The target was a helix-turn-helix domain-containing protein from Aliarcobacter.

Target sequence: MQTIKTKSQTEQIKEWLEDGLPLTRIEAYNQGFGLNLPARINELKKQGLKIDWEPVEGSRERRYFLIGKNNNAK

Starting antibody Fv, with heavy (HC) and light (LC) chains each numbered sequentially: VH: QVQLVQSGAEVKKPGSSVKVSCKASGYIFNDHSIHWVRQAPGQGLEWMGIIIILYNLVYYNQRFKGRVTITADESTSTAYMELSSLRSEDTAVYYCARQDNESQSLDYWGQGTLVTVSS VL: DIVMTQTPLSLSVTPGQPASISCRSSQSLVDSEDDDLLHWYLQKPGQSPQLLIYKASNRASGVPDRFSGSGSGTDFTLKISRVEAEDVGVYYCMQTLFYPTTFGQGTKLEIK

Predicted structure:
């Protein structure tokens, strides 16, 4: 039985944002990234990621997204 | 140093359109959203809309629905606001402003562009 | 839309005296992370607005410490401990909790 290496919540969220996908706390929970998205976002900012957010219509939640996206996208 | 430099003053007739430019320098253009805010003479500030440049997403104040178009050109680091079907009450100074990523406040503003609509 | 109401709409202050400006919102400006998304700007005569205070109480870079912000939820206050001649202009509060972003009507500060 092989041991499956698991990524941390912070690593999973980092990959999600680096793929150009926005993220709310509800979506993070639904994806299995845990309950504390704001704490993970702060950790990523300390690692040097530039992360912004926008308001969500009808909600007091933040929709986070990575800024500084590479313009070489196909 | 961050700068937002806007195009010059314009005098327009009712029914025409105006397109104001906002050239950014001193930072990575895609890293910050740009807002457009106007101010009629002797009046307060009125939000027109925002462009999230990295994703080319635009949100408009519904008061301007159908008359405002906000765009950006990444190759020239320039945002644009076009207002169509101009009326005399559209006479105002039009500002672009950069959004700060941490606070959502508008930390740098352009110098403003006076648009005068007169018959 | 969130309505922002400033009081007073104008005030005249003797140099060296304190000033206080109130901003009230039609609904709470607290978001899911417990930040108050309320910001203060000064527009000096003939100039663009400049950021003074962000998220209710944080001074922007380069803003003198005689400026302070306080309040939470729906009631916010900007204070100037000792008004100077360079503080003349119109002060605006602004909320960024929901689109459309909205401003108060402005408070004109004059020197006596």
């Amino acid at each position: 039985m092989q041991t499956i290496k698991t990524k941390s919540q912070t690593e999973q969220i980092k990959e999600w944002l680096e793929d150009g996908l926005p993220l709310t706390r509800i979506e993070a929970y639904n994806q299995g990234f845990g309950l504390n998205l704001p704490a993970r976002i702060n950790e990523l900012k300390k690692q040097g990621l530039k992360i912004d957010w926008e308001p969500v219509e009808g909600s007091r939640e933040r929709r986070y997204f990575l800024i500084g996206k590479n313009n070489n996208a196909k | 140093q961050v700068q937002l430099v806007q195009s010059g003053a314009e005098v327009k007739k009712p029914g025409s359109s105006v397109k104001v430019s906002c050239k950014a320098s001193g930072y990575i253009f895609n890293d910050h959203s740009i807002h457009w805010v106007r101010q009629a003479p002797g009046q307060g500030l009125e939000w027109m809309g925002i462009i999230i440049i990295l994703y080319n997403l635009v949100y408009y104040n519904q008061r301007f629905k159908g008359r405002v178009t906000i765009t950006a050109d990444e190759s020239t680091s320039t945002a644009y606001m076009e207002l169509s079907s101009l009326r005399s009450e559209d006479t105002a100074v039009y500002y672009c402003a950069r959004q700060d990523n941490e606070s959502q406040s508008l930390d740098y503003w352009g110098q403003g562009t006076l648009v005068t609509v007169s018959s | 839309d969130i309505v922002m109401t400033q009081t007073p709409l104008s005030l005249s202050v003797t140099p060296g005296q304190p000033a206080s400006i109130s901003c009230r919102s039609s609904q709470s400006l607290v978001d899911s992370e417990d930040d108050d998304l309320l910001h203060w700007y000064l527009q000096k005569p003939g100039q663009s607005p400049q950021l003074l205070i962000y998220k209710a109480s944080n001074r922007a870079s380069g803003v003198p410490d005689r400026f302070s912000g306080s309040g939470s939820g729906t009631d916010f206050t900007l204070k100037i401990s000792r008004v100077e001649a360079e503080d003349v202009g119109v002060y605006y509060c602004m909320q960024t909790l929901f689109y459309p972003t909205t401003f108060g009507q402005g408070t004109k500060l004059e020197i006596k």

Every structure and every effect on binding described here was computed, not measured.

The first mutant swapped Q to Y at HC position 99, in CDR-H3. Predicted effect on affinity: strongly detrimental. The glutamine had hydrogen-bonded to target D52, whereas the tyrosine mutant could not be placed reliably on the target. A rigid ring may have been too bulky for a site that suited a slender amide.

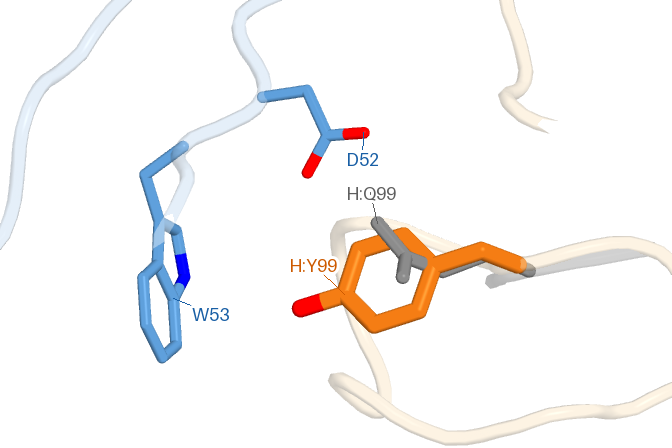
Q to Y at HC position 99, overlaid on the earlier pose, with the old side chain gray, the new one orange, and target D52 and W53 blue. Throughout, dashed lines are the polar contacts of just the one model drawn; some don't hold up in repeat predictions, and the text doesn't count them.

My read on Y to L at HC position 55, in CDR-H2, was a probable gain in predicted affinity. Tyrosine had rested against target F65 and hydrogen-bonded to the backbone of target L66. Leucine kept only the packing, and neighbouring HC L54 joined it on target F65. Nonpolar fit apparently mattered more here than the hydrogen bond. This mutant became the running best.

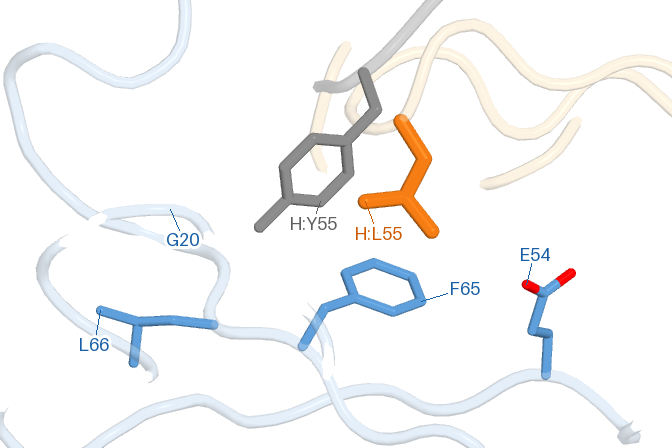
Y to L at HC position 55, with target G20, E54, F65 and L66.

Versus the running best, the mutant with E to W at LC position 33, in CDR-L1, was predicted to bind worse. Both residues lay against target P38 and R62 and hydrogen-bonded to target Y64, but tryptophan gave up a salt bridge to target R25. Contacts from HC Q104 and LC S32 also slipped. Extra packing on target Y64 seemingly could not replace a negative charge beside two arginines.

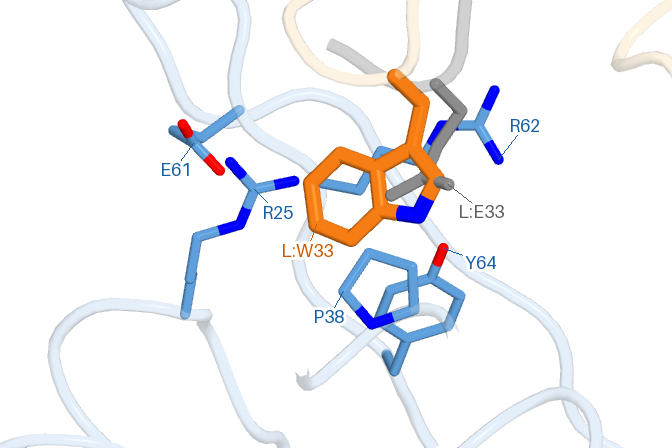
E to W at LC position 33, with target R25, P38, E61, R62 and Y64.

After N to T at HC position 101 (CDR-H3) and F to Q at LC position 98 (CDR-L3), the modelled interface was plausibly more stable. Threonine kept the asparagine's packing against target D52 and I67. Phenylalanine had leaned on target S59, while glutamine only grazed target P55. Target E54 gained packing from HC Y59 and a hydrogen bond from LC Y99, though HC Q104 lost its bond to the backbone of target W53. Neither swap could be credited alone, and both were carried forward.

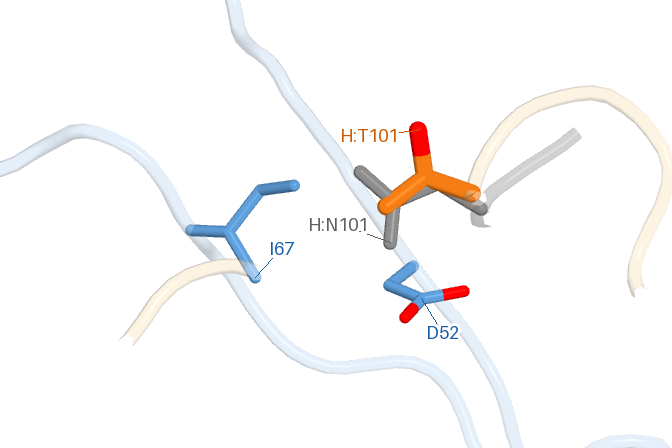
N to T at HC position 101, with target D52 and I67.

The next mutant paired L to Y at HC position 55 with L to H at LC position 97, in CDR-L3. Expected effect on affinity: detrimental. Tyrosine regained its bond to the backbone of target L66, and histidine, like the leucine before it, merely brushed the target. New hydrogen bonds appeared elsewhere, but HC D31 let go of target I67 and G68, and HC I52 of target E54. The result fitted the earlier preference for leucine at HC 55, although the histidine may have contributed.

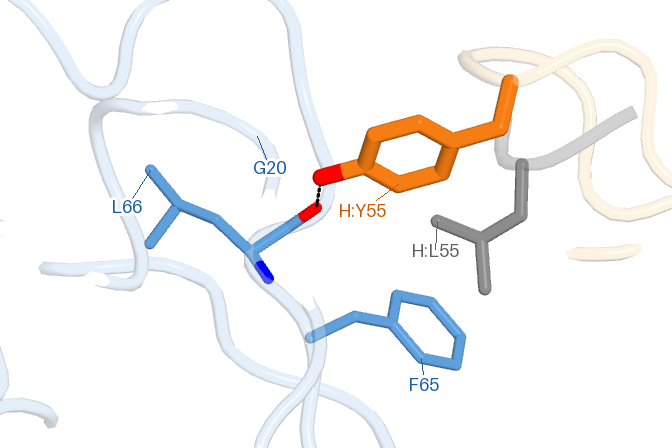
L to Y at HC position 55, with target G20, F65 and L66.

I read L to K at HC position 57, in CDR-H2, as probably making no real difference to predicted affinity. Leucine had hardly reached target E54. Lysine formed a salt bridge with it, but sat near the positive target R63, while HC Y59 and LC Y99 each lost a contact with target E54. These effects may have cancelled, and the leucine stayed.

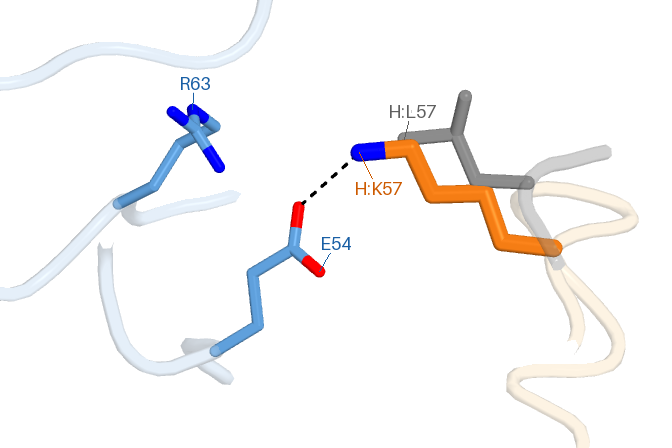
L to K at HC position 57, with target E54 and R63.

Against the running best, the mutant with I to H at HC position 52, in CDR-H2, was computed to bind far worse. Histidine retained the isoleucine's packing on target E54 and F65 and added a hydrogen bond to the former. With mixed gains and losses elsewhere, the contacts did not explain so large a drop. One possibility was the cost of burying a polar ring beside a phenylalanine.

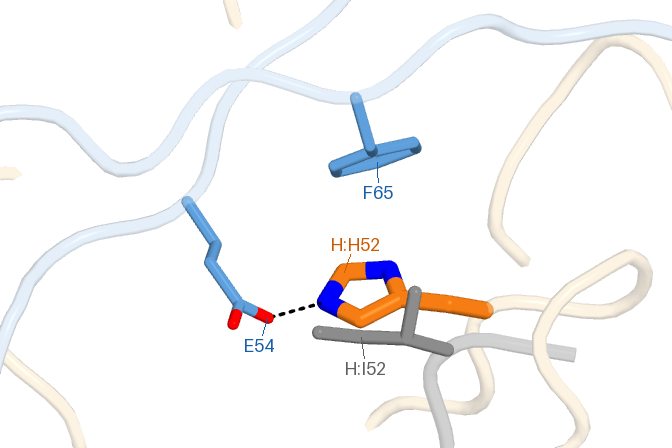
I to H at HC position 52, with target E54 and F65.

The modelled interface after V to L at LC position 30, in CDR-L1, was plausibly as stable as before. Either residue hydrogen-bonded to target R60 through its own backbone, which probably made the side chain secondary. Some contacts with target E54 and Y64 disappeared at no evident cost. The swap was not kept.

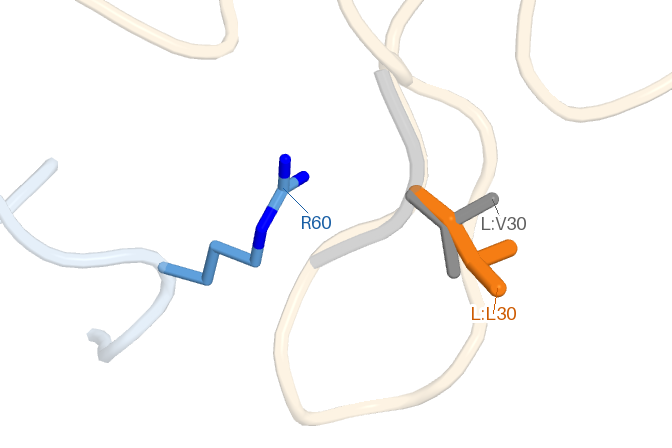
V to L at LC position 30, with target R60.

Another mutant combined L to F at HC position 57 with S to T at LC position 32, in CDR-L1. Computed effect on affinity: detrimental. Phenylalanine settled against target E54, while HC Y59 lost both its packing and its hydrogen bond there. Threonine kept the backbone-to-backbone bond with target R60 but lacked the serine's second bond to that backbone. Either disturbance could have been responsible.

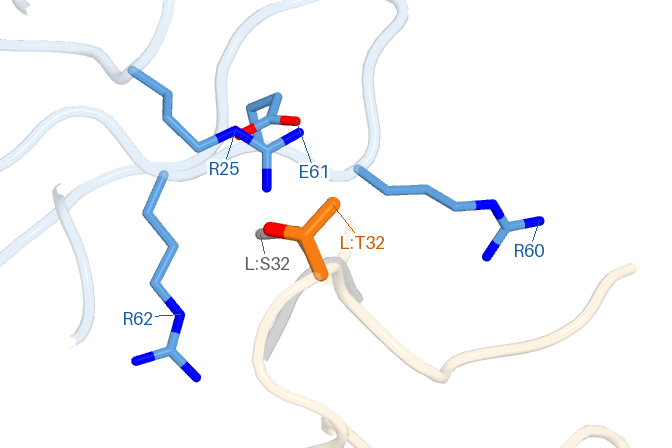
S to T at LC position 32, with target R25, R60, E61 and R62.

For L to V at HC position 54, in CDR-H2, my read was a probable gain in modelled affinity. Leucine had lain against target I67, whereas valine met target F65, alongside HC I52 and HC L55. The shorter branched side chain may have fitted this hydrophobic cluster more neatly. Although LC E33 lost its hydrogen bond to target Y64, the mutant became the running best.

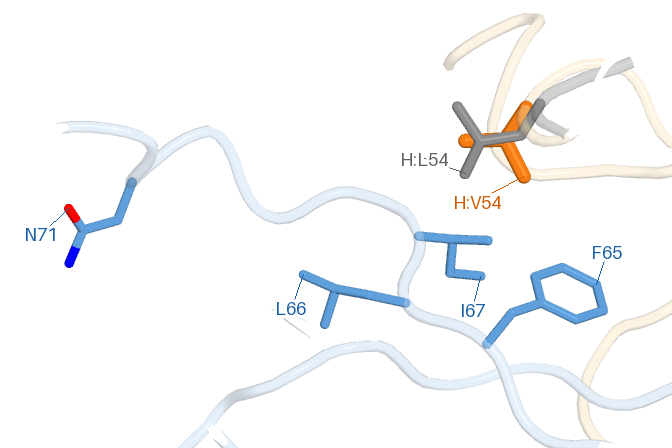
L to V at HC position 54, with target F65, L66, I67 and N71.

Versus the running best, the mutant with D to G at LC position 31, in CDR-L1, was predicted to bind far worse. Aspartate had formed a salt bridge with target R62, while glycine only skimmed target R60. LC E33 switched its salt bridge from target R25 to R62, and LC S28 and LC S32 each lost a hydrogen bond. Removing a charge while adding flexibility probably unsettled the loop.

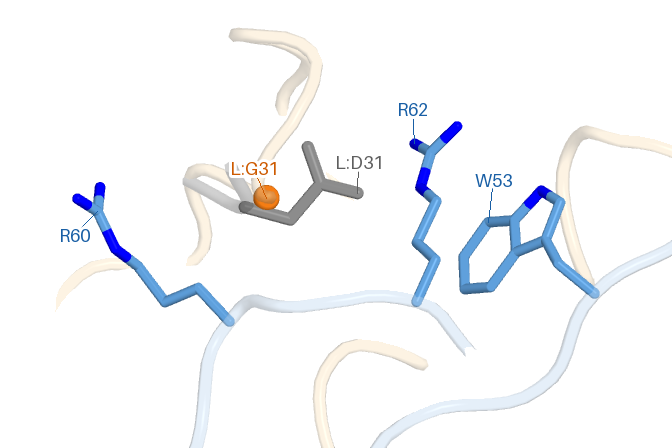
D to G at LC position 31, with target W53, R60 and R62.

After S to Y at LC position 28, in CDR-L1, the predicted interface was plausibly just as stable. The hydrogen bond to target R60 came from the binder's backbone, which likely explained why a much larger side chain was tolerated. The serine stayed.

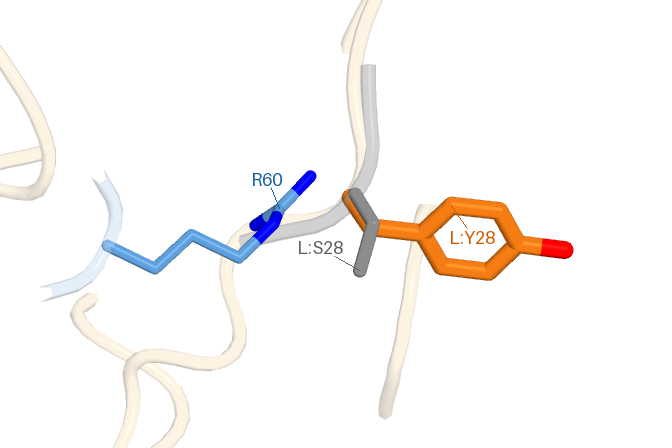
S to Y at LC position 28, with target R60.

Next came Y to V at HC position 59, in CDR-H2, together with E to Y at LC position 33. Predicted effect on affinity: strongly detrimental. Valine made no lasting contact where tyrosine had packed against and hydrogen-bonded to target E54. LC Y33 spread across more of the target than glutamate had, but traded the salt bridge to target R25 for a hydrogen bond. HC D31 also lost hold of target I67 and G68. Both swaps may have hurt, but their shares could not be separated.

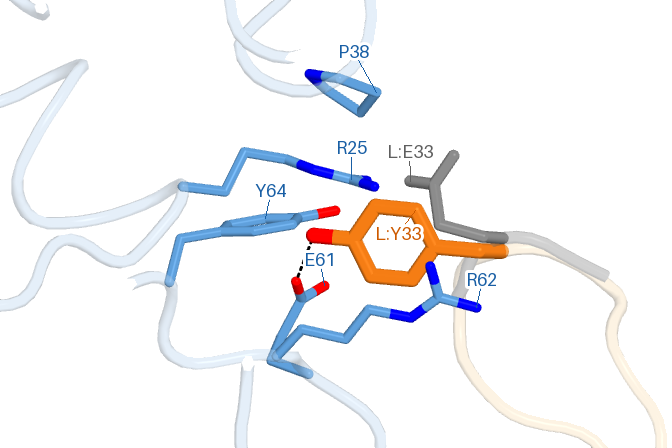
E to Y at LC position 33, with target R25, P38, E61, R62 and Y64.

My read on Y to L at LC position 99, in CDR-L3, was probably a large loss in predicted affinity. Both residues sat against target P55, so the contacts offered no explanation. Aromatic rings often stack well on proline, and leucine may have been a poor substitute.

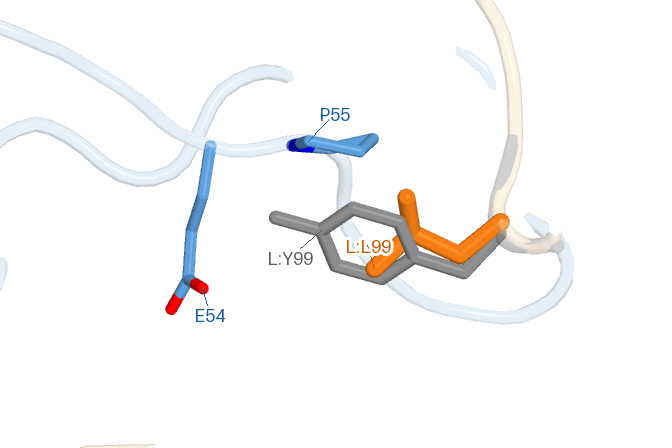
Y to L at LC position 99, with target E54 and P55.

Compared with the running best, the mutant with L to W at LC position 37, in CDR-L1, was expected to bind worse. Tryptophan kept the leucine's contact with target W53 and also reached target R62, while LC E33 moved its salt bridge from target R25 to R62. The added bulk may have disturbed the neighbouring charge pairs.

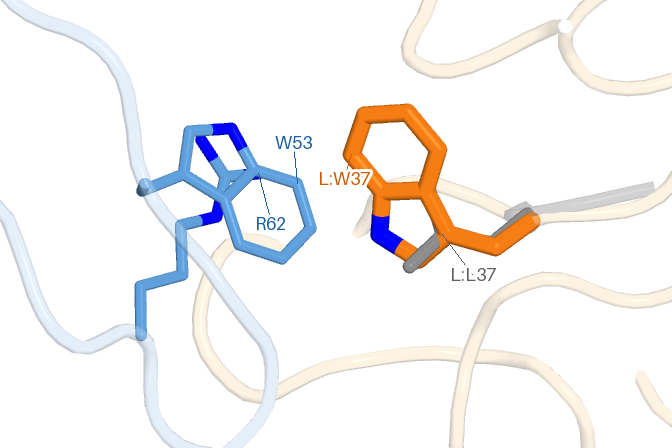
L to W at LC position 37, with target W53 and R62.

The overall best design carried L to V at HC position 54, Y to L at HC position 55, N to T at HC position 101 and F to Q at LC position 98. It was predicted to bind far better than the start, with moderate confidence in its modelled interface.

Final sequence: VH: QVQLVQSGAEVKKPGSSVKVSCKASGYIFNDHSIHWVRQAPGQGLEWMGIIIIVLNLVYYNQRFKGRVTITADESTSTAYMELSSLRSEDTAVYYCARQDTESQSLDYWGQGTLVTVSS VL: DIVMTQTPLSLSVTPGQPASISCRSSQSLVDSEDDDLLHWYLQKPGQSPQLLIYKASNRASGVPDRFSGSGSGTDFTLKISRVEAEDVGVYYCMQTLQYPTTFGQGTKLEIK

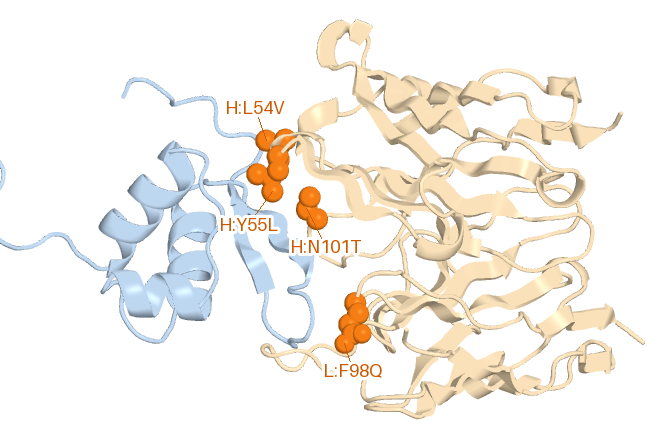
The whole final complex, with the target pale blue, the binder pale orange, and side chains that differ from the start as orange spheres.

The predictions favored aliphatic side chains around target F65: I at HC 52, V at HC 54 and L at HC 55. They favored an acidic CDR-L1, with LC D31 facing target R62 and LC E33 facing target R25; LC D35 also paired with target R62 but was never varied. The best design kept tyrosines at HC 59 and LC 99, against target E54 and P55 respectively, and leucine at LC 37 against target W53. HC T101 and LC Q98 were supported only as a pair, while the backbone contacts at LC 28 and LC 30 tolerated the swaps tried. The predictions argued against removing the CDR-L1 acids, replacing the ring at LC 99 with leucine, or putting rings at HC 52, HC 55, HC 99 or LC 37, even where a ring added contacts.